Substitutions in a minibinder against a LicD-family protein

The target is a LicD/FKTN/FKRP nucleotidyltransferase domain-containing protein from Lachnospiraceae.

Target sequence: MQRKKYDDETLRRLQATELEMLEDFVDFCEKHKIPYFGIGGTAIGALRHQGFIPWDDDIDLAFTRKNYERFCKLAGEELKDKYTILRGDSDENYPLFTARMCKKGTVFREYAMKDVDCEFGIFLDLYAYDNVPDCNWKMKLQAYGAWIYSKLLILCSISKPSLLLEGKKLKLVLAACQVGNKLMKAMHISKRGVFLRGKRCCTKYNKQKTKRLAYLPEARPFASMIDRKDLYPLKKMKFEHLELTFPNDMHEMLSAYYGDYMQLPPVEKRYNHCPYQLDFGKQEAEVPDKK

Starting binder sequence: MSPRDRFRGAIVTFFFLVFAAFAVADYKDDDDDDDDDDDDDDDDDKLLAFFDDFLSFFARFFRSLGLSFLFGPSSARLLRDFALLLLS

Predicted starting complex, target first:
């Protein structure tokens, strides 16, 4: 089900909408001197395609924690006419550790979160990178702890998650999730409490100098980790008609997660995340010429 | 082992069972991002490597705190078997 594909016109319109949002994002970060960097499919797109990977349906942007917090605060205040900044620490029902810059008036509702009471719109995905301790034991405790909090956040926020499993296995997992959700409620474990403790786990080492940074509450632990010497200085690269900033040397990070990321995958393995509901909203009305 | 300790251990084991199910789902969902030949066995290997290390880490962690009653080697074996069942 979640492997549906967009028709070409819809995907191109989504990408165009995201590029308009990205232009506003870039202008805002430049205005306020907030460093950011593209990651994931956005970084691969810049390197391989000088823009979107043709079948990609999202834009992934990252900051160090301090810049992430500064961006979310300032953008939430100054861009509120056009955008909502969805965050787990400010929205009771938002079930993710990332933030989303959502275009007001649009809908982008994923299958996994179809029943979540949150106004999901077309979005830019925003990641906070935190310091990873150099000690291997502390690194694993932090990363595995953050992974646990990411799953607890899902459990307390979503009673019927949409998962890519089938048959009896799916029924078993859904039943366990519902029991887990009810147990957490009976134990008075709130979504806000899980989020704040998870964030504390992620930020634990931010007052130390460390070699590496990561977005820690990932689906696969260590997937986003980058050495600070590879991150800085940030470099500018073309992305469609825009210029974005990226890690100086992305090779190790992208290779670890994506393998040979410069080679195109076979056509049958070119997936995206077609949503449960997508609505572009009203186009802005043209202002009539005055005579 | 007290009944209270058995109850606490059962709760911990239950959540780790749910975590096993999420881990399986996450790794099957991510197989479409690989640039190499995408063999299901390769994703299963990545999952088992992660989850075995994860389970061993928390068994050692709880032992170091004197809390093996919450999670220990027998719980880790059960959870590895459960993950293998989900993969089959």
């Amino acid at each position: 089900m979640q492997r549906k594909k967009y028709d070409d016109e819809t995907l191109r319109r989504l990408q165009a909408t995201e590029l308009e949002m990205l232009e506003d994002f870039v202008d805002f970060c430049e205005k306020h001197k907030i460093p950011y960097f593209g990651i994931g499919g956005t970084a691969i797109g810049a390197l391989r395609h000088q823009g979107f990977i043709p079948w990609d349906d999202d834009i992934d942007l990252a900051f160090t924690r301090k810049n992430y917090e500064r961006f979310c605060k300032l953008a939430g205040e100054e861009l509120k006419d056009k955008y909502t900044i969805l965050r787990g620490d400010s929205d009771e029902n938002y079930p993710l550790f990332t933030a989303r810059m959502c275009k007001k008036g649009t809908v982008f509702r994923e299958y996994a979160m179809k029943d979540v009471d949150c106004e999901f719109g077309i979005f830019l995905d925003l990641y906070a990178y935190d310091n990873v301790p150099d000690c291997n034991w502390k690194m694993k405790l932090q990363a595995y702890g953050a992974w646990i909090y990411s799953k607890l956040l899902i459990l307390c926020s979503i009673s019927k998650p949409s998962l890519l499993l089938e048959g009896k296995k799916l029924k078993l997992v859904l039943a366990a999730c519902q029991v887990g959700n009810k147990l957490m409620k009976a134990m008075h474990i709130s979504k806000r409490g899980v989020f704040l403790r998870g964030k504390r786990c992620c930020t634990k080492y931010n007052k130390q100098k460390t070699k590496r940074l990561a977005y820690l509450p990932e689906a696969r632990p260590f997937a986003s980790m980058i050495d600070r010497k590879d991150l800085y200085p940030l470099k500018k690269m073309k992305f469609e008609h825009l210029e974005l900033t990226f890690p100086n040397d992305m090779h190790e990070m992208l290779s670890a997660y994506y393998g040979d990321y410069m080679q195109l995958p076979p056509v049958e393995k070119r997936y995206n995340h077609c949503p449960y509901q997508l609505d572009f909203g009203k186009q802005e009305a043209e202002v009539p010429d005055k005579k | 082992m007290s009944p209270r300790d058995r109850f606490r251990g059962a709760i911990v084991t239950f959540f780790f069972l749910v975590f096993a199910a999420f881990a399986v789902a996450d790794y099957k969902d991510d197989d479409d991002d690989d640039d190499d030949d995408d063999d299901d066995d390769d994703d299963d290997d990545k999952l088992l490597a992660f989850f075995d290390d994860f389970l061993s880490f928390f068994a050692r962690f709880f032992r170091s705190l004197g809390l093996s009653f919450l999670f220990g080697p027998s719980s880790a074996r059960l959870l590895r078997d459960f993950a293998l069942l989900l993969l089959s």

All structures and effects of substitutions described here come from computational predictions, not measurements.

What happens when the binder takes F14R and K28L together? In its first helix, F14 rests on target A176, V179, G180 and L183, while K28 grazes target L165.

Prediction: Predicted affinity falls sharply, and the variant cannot be placed reliably. A charged arginine probably suits this nonpolar patch poorly, though K28L may also contribute.

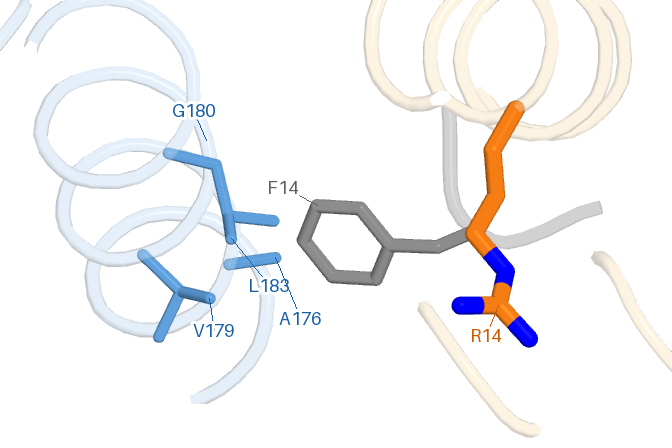
F14R overlaid on the earlier pose, with the old side chain gray, the new one orange, and target A176, V179, G180 and L183 blue. Here and below, any dashes link polar atoms that lie close in one sampled model; the text follows the consensus of the predictions, so the two can differ.

What does F14I do on that same target patch?

Prediction: It is predicted to weaken binding. Isoleucine keeps target V179 and L183 but loses A176 and G180, suggesting that the ring's reach matters as well as its hydrophobicity.

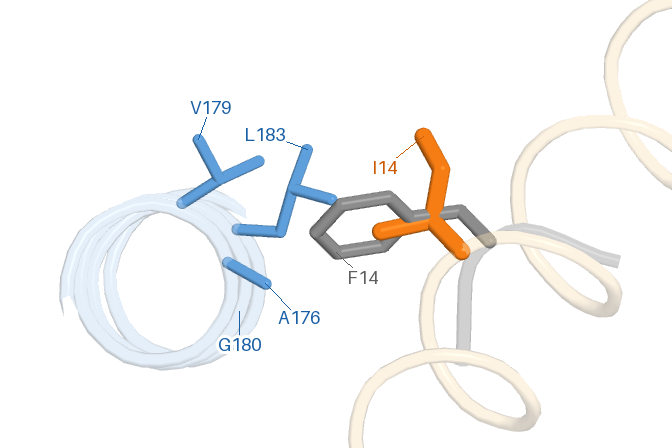
F14I beside target A176, V179, G180 and L183.

How does D26F fare with F57Y? Binder D26 forms a salt bridge with target K151 and touches A219. F57, in the binder's second helix, lies against target W137, K140, L141 and Y144.

Prediction: The predicted effect is strongly negative, with no dependable pose. Losing the salt bridge or burying a hydroxyl could each be responsible.

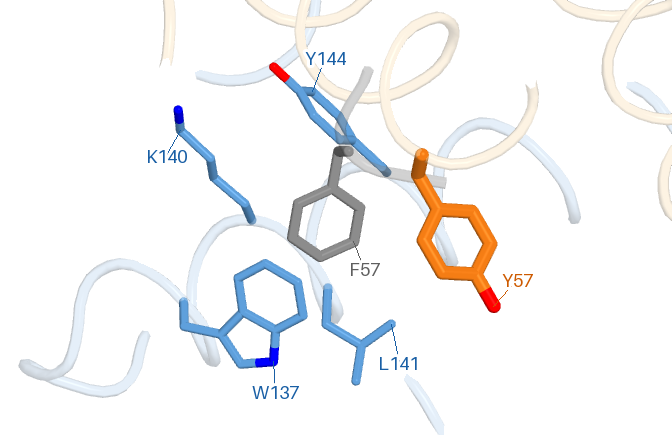
F57Y overlaid on the earlier pose, near target W137, K140, L141 and Y144.

What about F14L with F22Y? Binder F14 covers the patch around target V179, and F22 nestles among target K151, I154, L155, L163 and C177.

Prediction: This variant comes out far behind in the prediction, and its placement is uncertain. Leucine may cover too little, or tyrosine's hydroxyl may fit badly in a mostly nonpolar pocket.

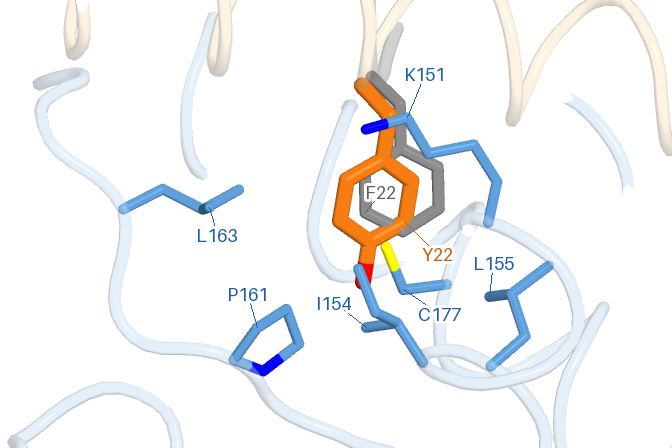
F22Y among target K151, I154, L155, L163 and C177.

What follows from V18I with D35K? Binder V18, in the first helix, touches target L155 and A176. D35, in the binder's acidic loop, brushes target R48, Y258, Q263 and P265.

Prediction: Predicted affinity rises, and both substitutions enter the working design. I18 keeps valine's contacts and adds target C177, while K35 only skims target Y258. Fuller hydrophobic packing is a plausible reason, but neither substitution is tested alone.

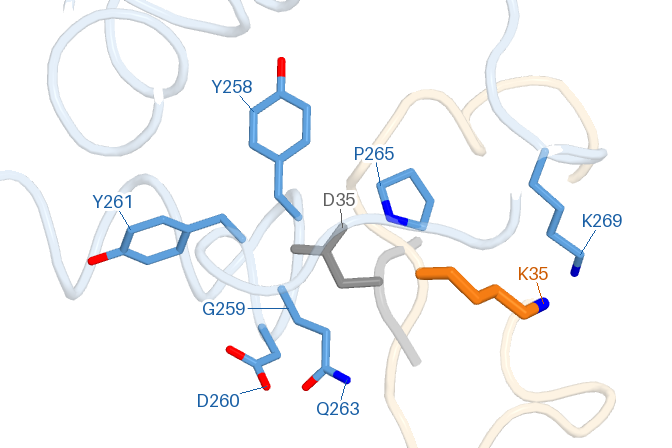
D35K near target Y258, Q263 and P265.

What is the effect of D43M? Binder D43, in the second helix, forms a salt bridge with target R220.

Prediction: The predicted effect is negative. Methionine hardly reaches R220, and binder Y27 loses its backbone hydrogen bond to that arginine. The charge pair probably steadies this region.

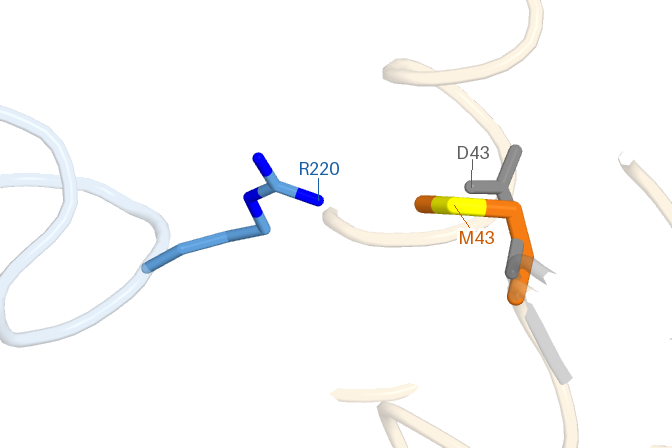
D43M beside target R220.

How does A25Q compare with the working design? Binder A25, in the first helix, touches target L163.

Prediction: It is predicted to strengthen binding and is carried forward. Glutamine keeps target L163, reaches L164 and hydrogen-bonds to the L164 backbone. Its length and amide tip appear to engage a polar group that alanine cannot.

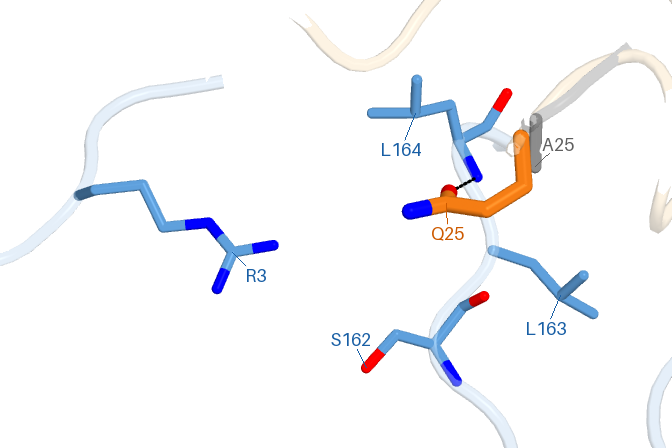
A25Q beside target S162, L163 and L164.

What if the loop loses charge through D32N and D37N? Binder D32 has no steady partner, and D37 lightly brushes target D260, Q263, L264 and P265.

Prediction: Predicted affinity falls steeply. N32 hydrogen-bonds to target Y257 and N37 rests on target Q263, but the binder shifts and its F14 leaves target A176, V179 and G180. The new contacts seem not to repay that loss.

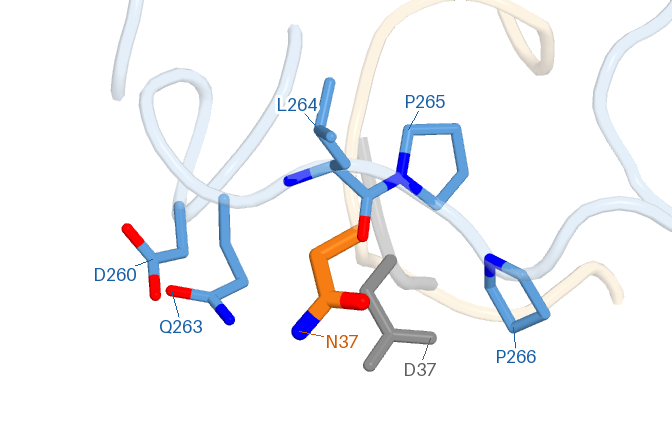
D37N near target D260, Q263, L264 and P265.

What does D32N do alone, replacing that unpartnered aspartate?

Prediction: The variant comes out behind in the prediction. N32 only grazes target Y258 and Y271, and the contacts offer no clear explanation. The pair's larger drop suggests that D37N adds a cost in that combination.

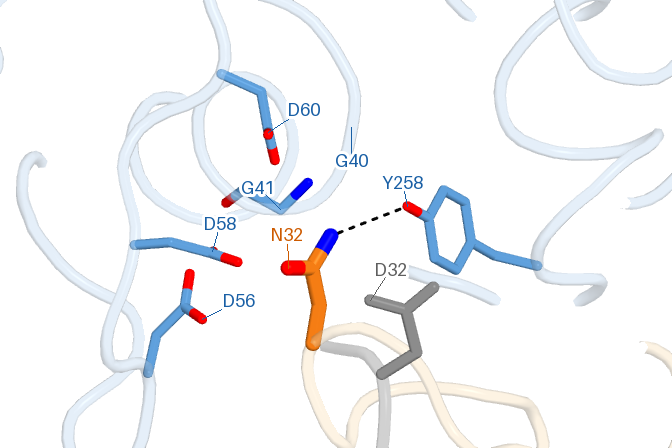
D32N near target D56, D58, D60 and Y258, with the old binder overlaid on the new pose.

How do K28Q and F50M fare together? Binder K28 skims target L164, while F50, in the second helix, sits against target Y144, W147 and P221.

Prediction: The pair is predicted to weaken binding greatly, and no reliable pose emerges. Flexible methionine may be a poor stand-in for a ring among aromatic neighbours, although its effect cannot be separated from that of K28Q.

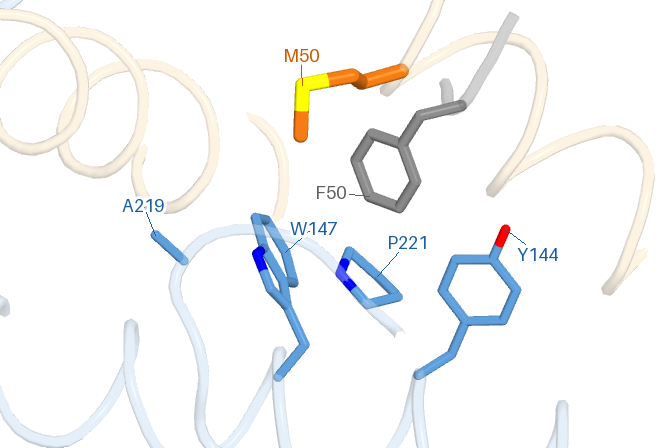
F50M beside target Y144, W147 and P221.

What happens with D31A? In the binder's loop, D31 forms a salt bridge with target R3.

Prediction: Predicted affinity is about the same, and the working design keeps D31. Alanine touches target H273 instead, so the salt bridge seems either dispensable or offset by new packing.

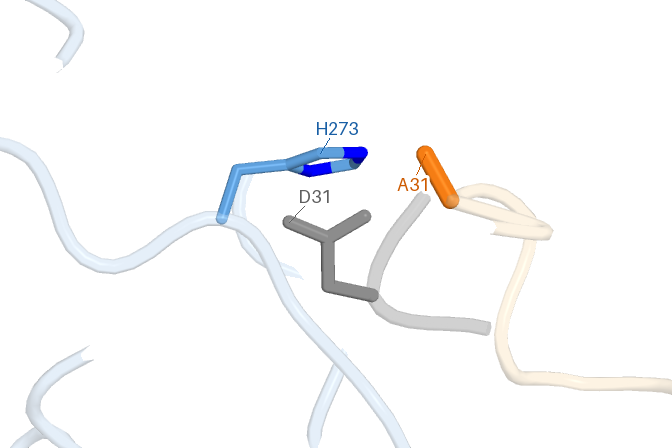
D31A beside target H273, with the old binder overlaid on the new pose.

What about D36S with D37H? Binder D36 leans on target Y258, and D37 brushes the target loop around Q263.

Prediction: The variant comes out roughly level in the prediction and is not adopted. S36 hydrogen-bonds to the backbone of target Y258 and touches Y261, while H37 pairs backbone to backbone with target Q263. Such bonds may gain little when they replace bonds to water.

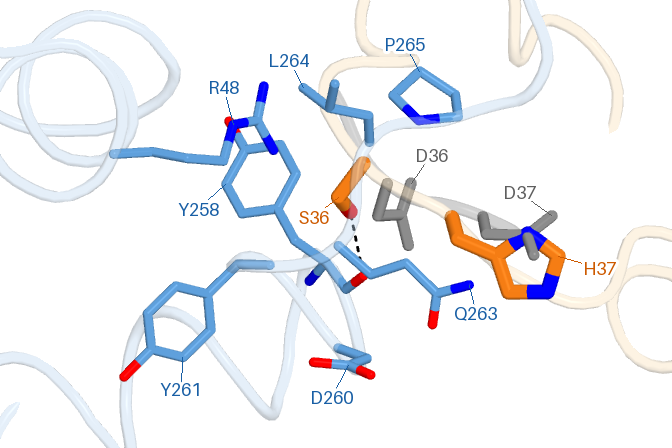
D36S and D37H near target Y258, Y261 and Q263.

What follows from D34H with F54I? Binder D34 makes a backbone hydrogen bond to target W55 and touches Y271. F54, in the binder's second helix, rests on target Y144, W147 and I148.

Prediction: The predicted effect is strongly negative. H34 settles against target G41, I53, D56 and Y258, hydrogen-bonding to D56, while I54 loses target I148. The rearranged loop, the missing ring or both could be responsible.

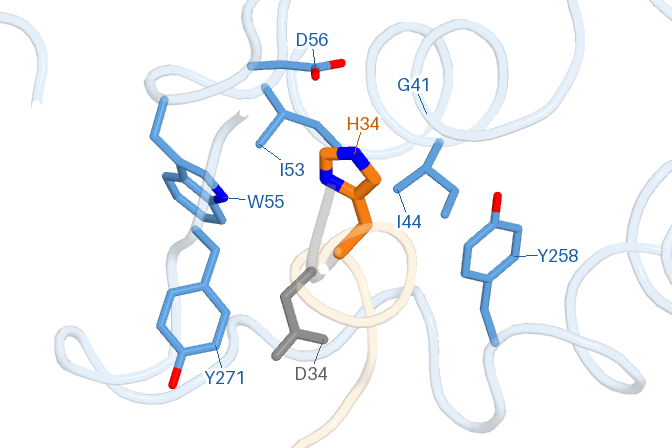
D34H among target G41, I53, W55, D56 and Y258.

What does F54V do alone, replacing the ring that spans target Y144, W147 and I148?

Prediction: Predicted affinity falls. Valine retains only target Y144. Like isoleucine, it appears too small to cover this face of the target helix.

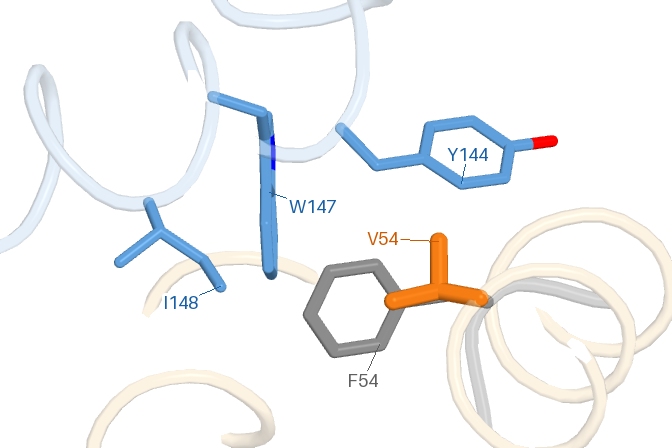
F54V beside target Y144, W147 and I148.

How does D33R fare? In the binder's loop, D33 lies close to the like charges of target D56, D58 and D60.

Prediction: The variant comes out far behind in the prediction, without a trustworthy pose. Charge alone would favor arginine, so the contacts do not explain this result.

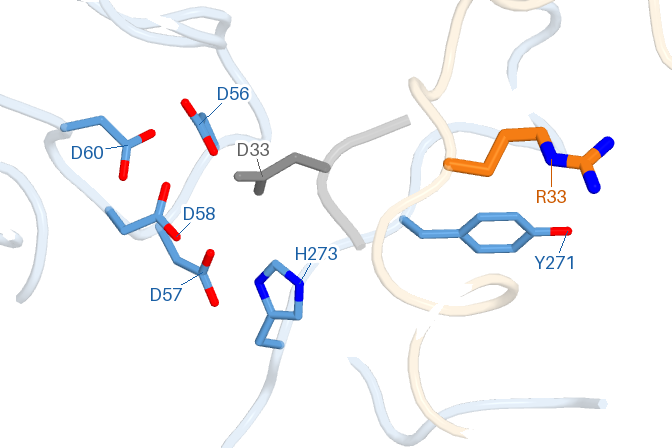
D33R overlaid on the earlier pose, near target D56, D58 and D60.

What is the effect of F14S? Binder F14 still covers target A176, V179, G180 and L183.

Prediction: It is predicted to weaken binding greatly. Serine makes no lasting contact, and binder F22 loses target C177. A small polar side chain probably leaves bare the patch that isoleucine partly covers.

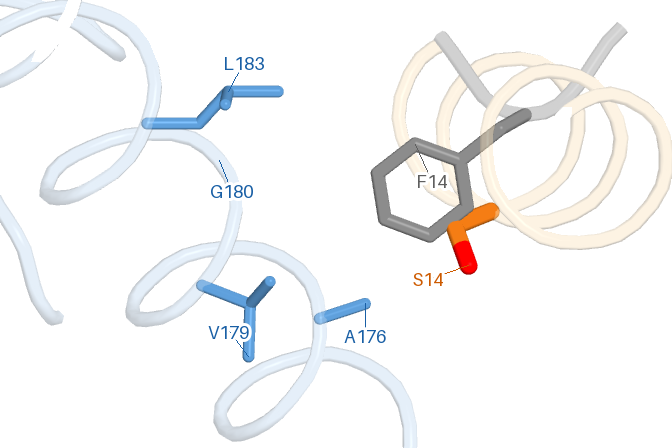
F14S beside target A176, V179, G180 and L183.

The best design overall carries V18I, A25Q and D35K, and comes out far ahead of the start in the prediction.

Final binder sequence: MSPRDRFRGAIVTFFFLIFAAFAVQDYKDDDDDDKDDDDDDDDDDKLLAFFDDFLSFFARFFRSLGLSFLFGPSSARLLRDFALLLLS

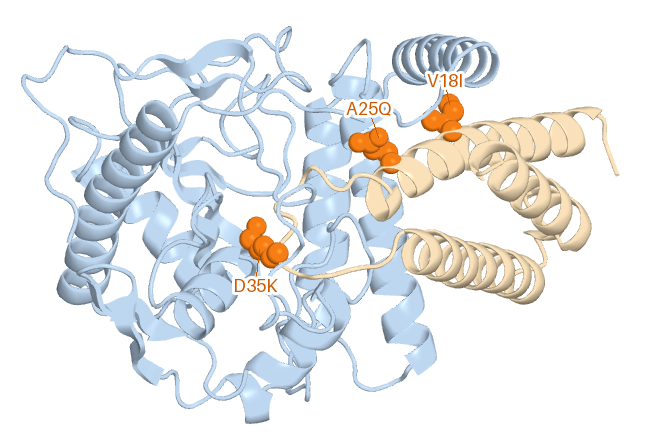
The final complex, with the target pale blue, the binder pale orange, and the V18I, A25Q and D35K side chains as orange spheres.

The predictions favor a broad hydrophobic face built from the binder's first two helices. Binder F14, F15, I18, F19 and F22 cover the target helices around L152 and G180, while binder F50, F54, F57, F58 and F61 line the target from W137 to I148. Single substitutions support large rings at positions 14 and 54. The evidence for F22, F50, F57 and I18 comes from paired changes and is less certain.

Around that face, the favored design has glutamine at 25 to reach the backbone of target L164, and keeps aspartates at 26 and 43, near target K151 and R220. In the final model, binder K35 forms a salt bridge with target D56, though loop contacts vary between models. Binder positions 31, 36 and 37 tolerate some changes, whereas aspartate is preferred to the alternatives tried at 32 and 33. The predictions argue against shrinking the interface rings, replacing them with polar side chains, or reversing a loop charge solely because like charges lie nearby.